# Substitutions in a minibinder against an ACT domain-containing protein

Target, an ACT domain-containing protein: MATEPKEYLVITAVGPDRVGLVEKITQFLLEVGCNIEDSKMAAFCGEFAIILLVSGEASGLDKVSSSLDVLKERTGLDFHSKRTSPKSVADSALPCRLQASCLDHPGVVHKFSAALSRRGINIESLETTTQAAPMSGTPIFQLEARLSVPRQINLHDLRKELEEIGMRENIDIEFSVLTKR

Starting binder: NEEEEYEEALEQAKEQLRYLIEAAREEGLDSDDAQDLIQLARALIAYYANSDSPRDKEIAQFLKEQALQLVDRGDFSEEFKEIFRRIIEAVQ

In silico complex, binder last:
Amino acid sequence: MATEPKEYLVITAVGPDRVGLVEKITQFLLEVGCNIEDSKMAAFCGEFAIILLVSGEASGLDKVSSSLDVLKERTGLDFHSKRTSPKSVADSALPCRLQASCLDHPGVVHKFSAALSRRGINIESLETTTQAAPMSGTPIFQLEARLSVPRQINLHDLRKELEEIGMRENIDIEFSVLTKR
Amino acid sequence: NEEEEYEEALEQAKEQLRYLIEAAREEGLDSDDAQDLIQLARALIAYYANSDSPRDKEIAQFLKEQALQLVDRGDFSEEFKEIFRRIIEAVQ
Repeated sequence: MATEPKEYLVITAVGPDRVGLVEKITQFLLEVGCNIEDSKMAAFCGEFAIILLVSGEASGLDKVSSSLDVLKERTGLDFHSKRTSPKSVADSALPCRLQASCLDHPGVVHKFSAALSRRGINIESLETTTQAAPMSGTPIFQLEARLSVPRQINLHDLRKELEEIGMRENIDIEFSVLTKR
Repeated sequence: NEEEEYEEALEQAKEQLRYLIEAAREEGLDSDDAQDLIQLARALIAYYANSDSPRDKEIAQFLKEQALQLVDRGDFSEEFKEIFRRIIEAVQ
């Protein structure tokens, strides 16, 4: 039996959250012979969202793409898919982390994302939360971002710019290179 | 080609390390900024050292050697030199 090349599909789904959504999606992918390479999922205020990177033979991926209406009927979620290919891992970028915390106020994410964008820095993942401080009940905003920093960018200059934003906006920040790959 | 990519990666890493070490000296060892800069320098070296790539491991060794030379030859206090040597020698 000839070995066929592995191909890739990105799948997104969104809709009302309910028990068993991940199980139903993964069961279908298994039935068509596809493998999940990576996934991210969240549920907010009763709404479920997931993004998956799936691999398999072209015929299996085509079956997934042509079956989105069936998946919608089974799950109640709105599905989309797109063929993709993996990028080679570039040795031109360093993985870095930015953490920020402050009293909640508008525009915090935008201030940092704008600075990063001006320097050509991609945000690979971003998570934000707001929690009441244990003693005062004051809303505390927290941000964690994983960054792909091109190696030609001066890390000291970048750290200094991020810290200047923090000083102006009263935001505690921490910036580092991620040492695990 | 791979030889040009290696030389460019090494040169960029060396320049980053030099900037971090010099900035940490200018800030003074008792400042939070200097401590953060020393830890950035350590993390940069560790990033290369923790790689499965033999070329990245070579870069890490080169960076360790350069860092020690920059500190030993530079106008740094003996306290800074000792702290930095300990941090760099601990990177695996």

Every structure and binding effect here is a computed prediction, not a measurement.

## Design 1: Y47D and D56W

The starting binder is our first reference, the design to beat. Its Tyr47, on helix 2, rests against target Leu94, Pro95 and Val177 and hydrogen-bonds to Arg181. Its Asp56, on helix 3, pairs with that arginine.

The Y47D/D56W mutant looks like a large step backward in predicted binding. No reliable complex emerges, perhaps because both aromatic packing and a salt bridge are sacrificed.

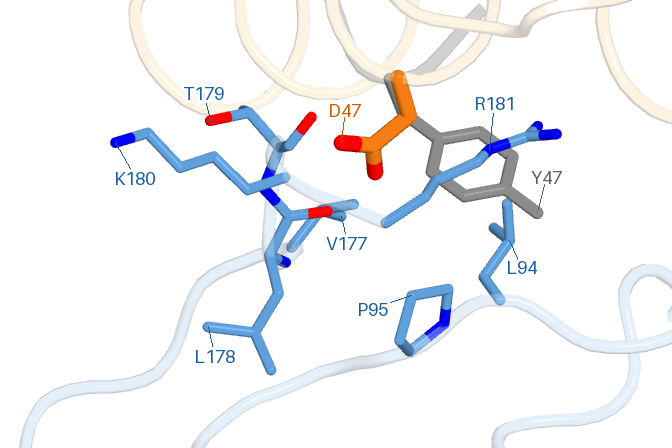
Y47D overlaid on the reference pose, with the old side chain gray, the new one orange and target residues, including Leu94, Pro95 and Arg181, blue. Here and below, any dashes link polar atoms that lie close in one sampled model; the text goes by what most predictions agree on, which may be fewer bonds.

## Design 2: L37M, L44F and Y47A

Besides Tyr47, this changes two helix 2 leucines: Leu37, touching target His156 and Arg159, and Leu44, touching target Leu94.

Relative to the reference, predicted binding deteriorates. The binder's placement is uncertain. Losing the tyrosine ring is a plausible cause, though not an isolated one.

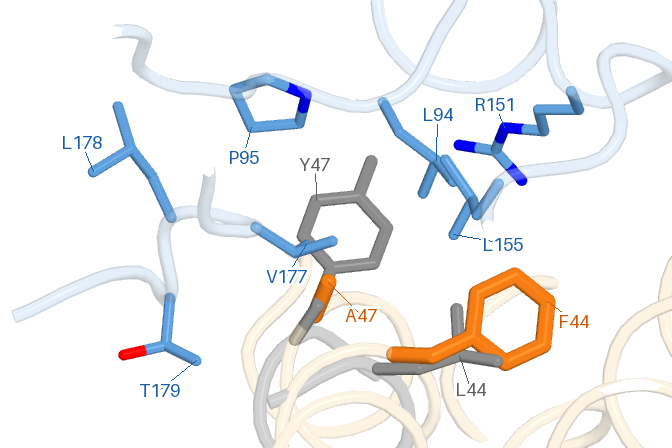
Y47A and L44F near target Leu94, Pro95 and Val177.

## Design 3: Q16S and D56P

Binder Gln16, on helix 1, hydrogen-bonds to the target backbone at Arg151, Ile153 and Leu155. Binder Asp56 pairs with target Arg181.

After these substitutions, the binder is predicted to hold on far more loosely than the reference. No dependable pose results. Serine may be too short to reach the backbone, and proline may disturb helix 3.

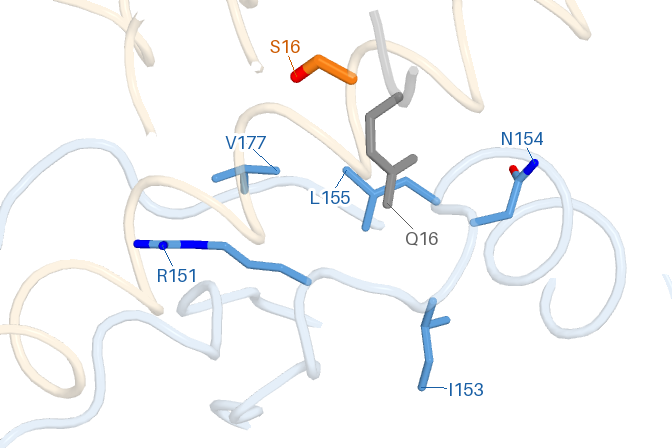
Q16S overlaid on the reference pose, beside target Arg151, Ile153 and Leu155.

## Design 4: A43L and Y48F

On helix 2, Ala43 grazes target Ser176, Val177 and Thr179, while binder Tyr48 hydrogen-bonds to target Arg151.

Modeling suggests that this pair greatly loosens binding, and it leaves the geometry unresolved. Leucine may suit the target strand's polar groups poorly, and phenylalanine lacks tyrosine's hydrogen-bonding hydroxyl.

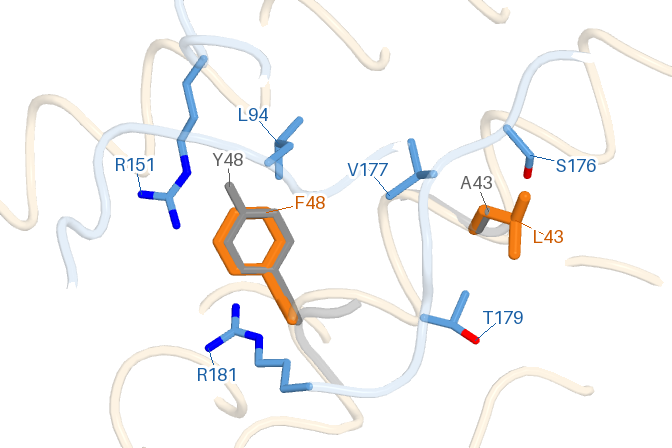
A43L and Y48F overlaid on the reference pose, near target Arg151, Ser176 and Val177.

## Design 5: Q16N, S51Q and D56E

Binder Gln16 bonds to the target backbone, while the binder's loop residue Ser51 joins Asp56 in holding target Arg181.

If you make these substitutions, predicted binding drops sharply. Without a trustworthy pose, we cannot tell whether the shorter amide or the longer side chains around Arg181 are responsible.

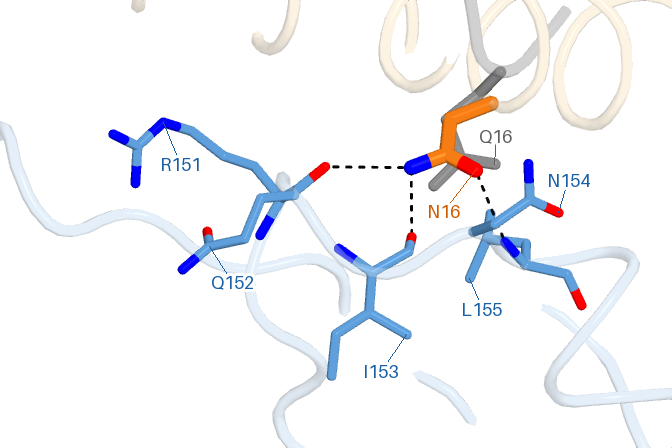
Q16N beside target Arg151, Ile153 and Leu155.

## Design 6: Q12L and L40T

Binder Gln12, on helix 1, touches target Arg151. Binder Leu40, on helix 2, lies against target Phe175 and Ser176.

Our model suggests that Q12L with L40T severely hinders recognition. No convincing complex forms. The smaller, more polar threonine may cover Phe175 poorly, but it is not tested alone.

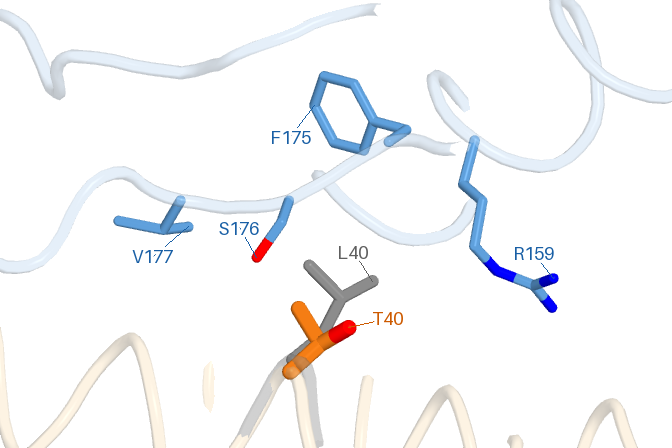
L40T overlaid on the reference pose, near target Phe175 and Ser176.

## Design 7: L37M

Binder Leu37, which meets target His156 and Arg159, now changes alone.

The L37M mutant looks like a step backward in the prediction. Methionine keeps both neighbors, and binder Asp36 gains contact with Arg159, so the contacts do not explain the loss.

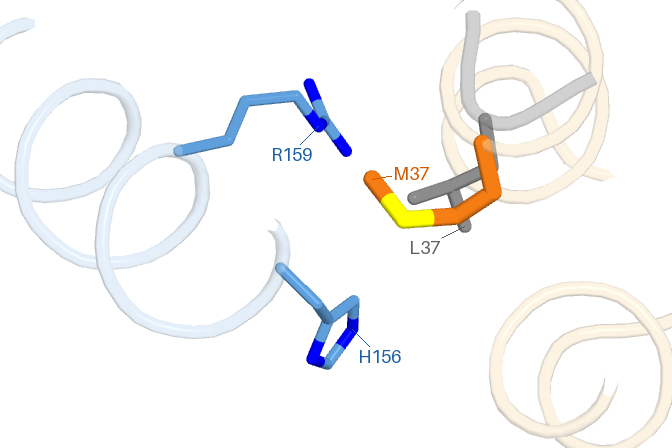
L37M beside target His156 and Arg159.

## Design 8: Q12L and A46E

Binder Gln12 leans on target Arg151, and Ala46, on binder helix 2, touches target Thr179.

Relative to the reference, predicted binding improves, and both substitutions carry forward. Leu12 now meets target Gln152, while Glu46 stays against Thr179. Either could improve packing. Since Q12L is tolerated here, L40T becomes the likelier culprit in design 6.

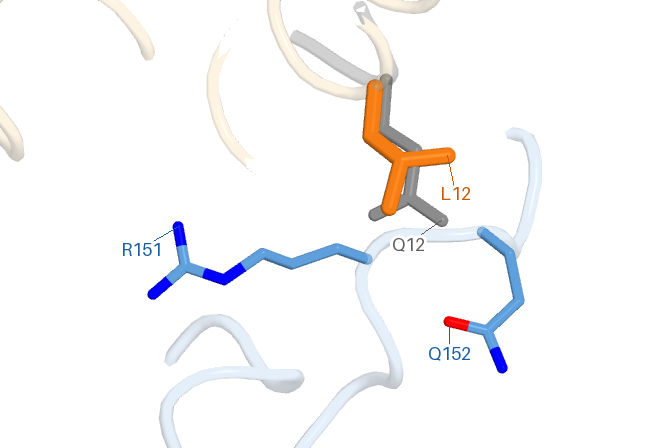
Q12L beside target Arg151 and Gln152.

## Design 9: L37F, L44R and N50Q

On helix 2 of the new reference, Leu37 touches target His156 and Arg159, Leu44 touches target Leu94, and Asn50 hydrogen-bonds to the backbone of target Thr179.

After these substitutions, the binder is expected to grip far more loosely. Its placement is unreliable. Putting a charge against the nonpolar Leu94 is one possible cost.

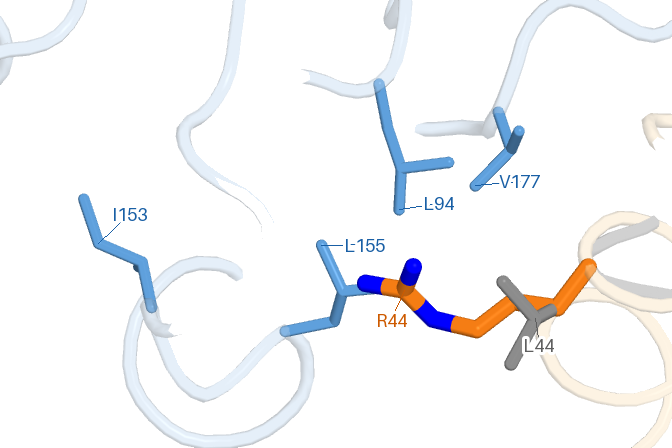
L44R overlaid on the reference pose, near target Leu94, Ile153 and Leu155.

## Design 10: Q16E

The reference's Gln16 hydrogen-bonds to the backbone of target Ile153 and Leu155.

Modeling suggests that Q16E greatly loosens binding, with no credible pose. Glutamate has nearly glutamine's shape but is charged and lacks its hydrogen-bond donor, so this stretch of backbone probably favors a neutral amide.

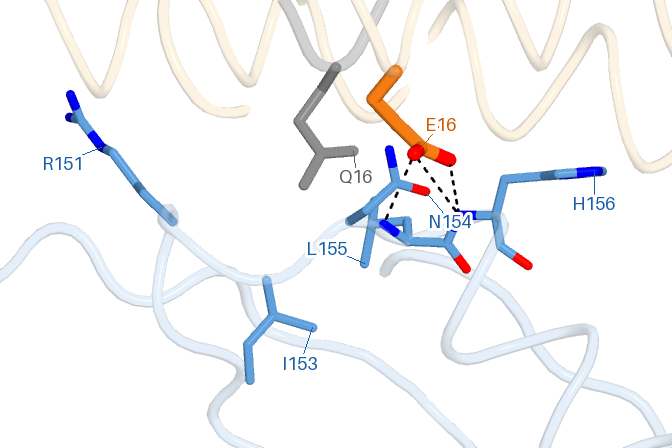
Q16E beside target Ile153, Asn154 and Leu155.

## Design 11: A43Q

Binder Ala43 only brushes target Val177 and Thr179.

If you make A43Q, predicted binding goes up, and this becomes the reference. Gln43 lies along target Ser176, Val177 and Thr179 and hydrogen-bonds to the Val177 backbone. Binder Leu20 gains contact with target Leu155, while binder Tyr47 leaves Val177. Glutamine likely helps by combining reach with a polar tip, which leucine lacked in design 4.

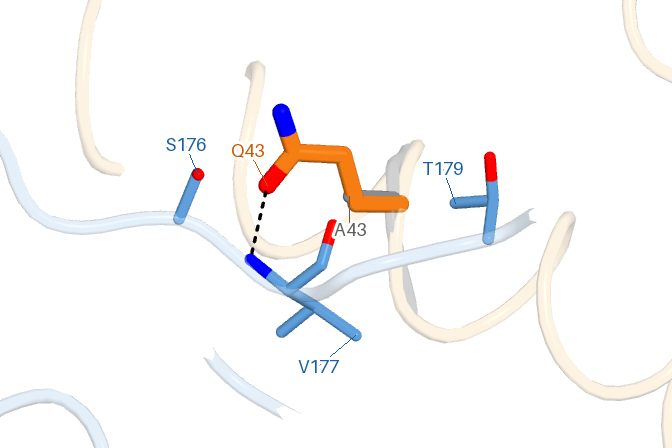
A43Q beside target Ser176, Val177 and Thr179.

## Design 12: L12F

In this reference, Leu12 sits against target Arg151 and Gln152.

Our model suggests that L12F hinders recognition. Phenylalanine keeps both contacts, but binder Tyr47 and Tyr48 lose their hydrogen bonds to Arg151. The larger ring may nudge that arginine away without supplying new partners.

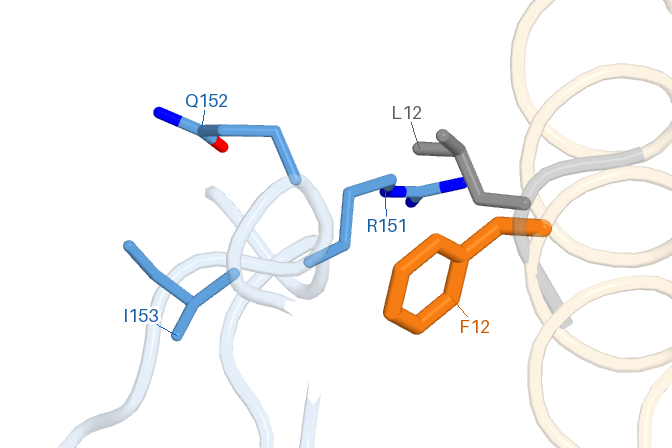
L12F beside target Arg151, Gln152 and Ile153.

## Design 13: Q16I and Y47S

Binder Gln16 bonds to the target backbone. Binder Tyr47 covers target Leu94, Pro95 and Arg181 and hydrogen-bonds to Arg151.

Honestly, this mutant looks like a major setback for predicted binding. No pose is dependable, plausibly because isoleucine cannot replace the amide's hydrogen bonds and serine cannot replace the ring's surface.

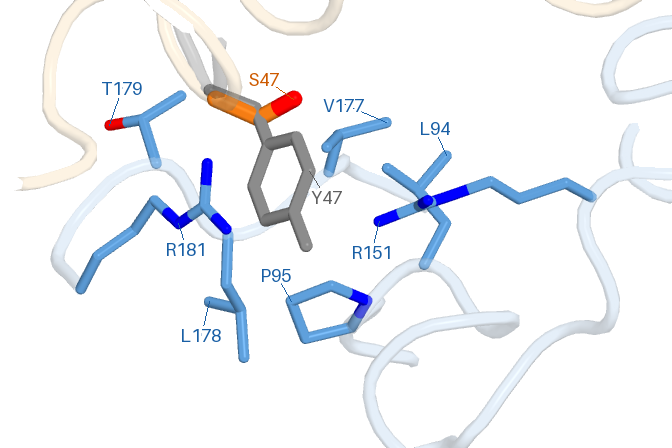
Y47S overlaid on the reference pose, near target Leu94, Pro95 and Arg181.

## Design 14: Y19I, Q43L and E46Q

Binder Tyr19, on helix 1, touches target Asn154. Binder Gln43 and Glu46 engage the target's Val177 backbone and Thr179, respectively.

Against the reference, computed binding deteriorates greatly. Ile19 keeps its contact, but the binder shifts, Leu43 and Gln46 scarcely reach the target, and binder Asn50 loses its bond to Thr179. Leucine's inability to bond with Val177 probably contributes.

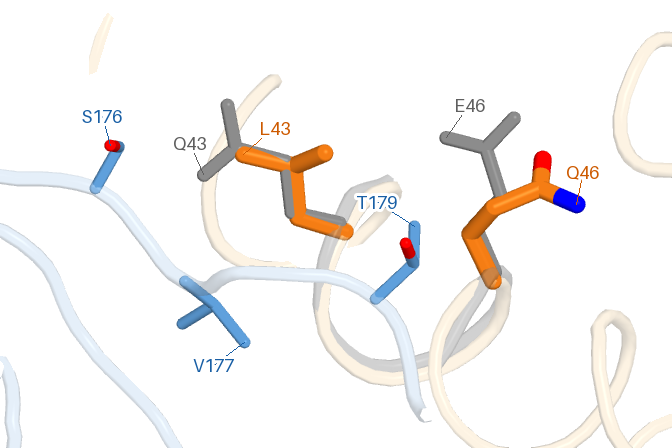
Q43L and E46Q beside target Ser176, Val177 and Thr179.

## Design 15: A9T, Q16N and Y19N

Along binder helix 1, Ala9 skims target Arg151, Gln16 bonds to the backbone of target Ile153 and Leu155, and Tyr19 touches target Asn154.

After these substitutions, the binder is predicted to hold on more tightly than the reference, and all three are kept. Thr9 hydrogen-bonds to target Arg151, which trades binder Tyr47 and Tyr48 for salt bridges with binder Glu5 and Glu8. Asn16 preserves the backbone bonds, so the shorter amide is workable here, while Asn19 hardly reaches Asn154. The arginine's new partners may explain the gain, though no substitution is isolated.

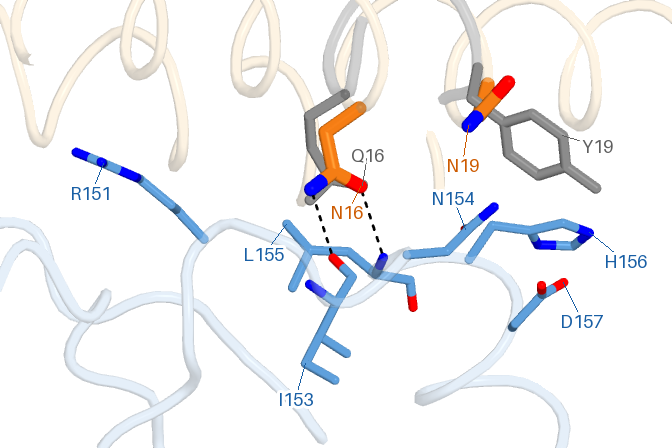
Q16N and Y19N beside target Ile153, Asn154 and Leu155.

## What this target wants

Design 15 is the best overall, with predicted binding far better than the starting binder's. It carries A9T, Q12L, Q16N, Y19N, A43Q and A46E.

Final sequence: NEEEEYEETLELAKENLRNLIEAAREEGLDSDDAQDLIQLARQLIEYYANSDSPRDKEIAQFLKEQALQLVDRGDFSEEFKEIFRRIIEAVQ

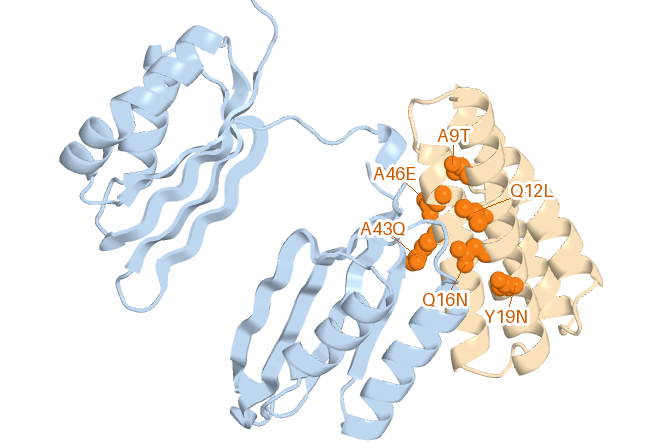
The final complex, with the target pale blue, the binder pale orange and substituted side chains as orange spheres.

The predictions favor neutral amides facing the target's backbone: asparagine or glutamine at binder position 16, glutamine at 43 and the original asparagine at 50. They also favor polar and acidic partners for the target's arginines, with binder Glu5, Glu8 and Thr9 around Arg151, Asp33 and Asp36 at Arg159, and Ser51 and Asp56 at Arg181. Binder leucines at 12, 20, 37, 40 and 44 supply packing, along with the Tyr47 ring.

Single substitutions argue against glutamate at 16, phenylalanine at 12 and methionine at 37. More tentatively, because other substitutions came with them, the predictions disfavor removing the ring at 47, replacing Asp56, putting leucine at 43, or making position 40 or 44 polar.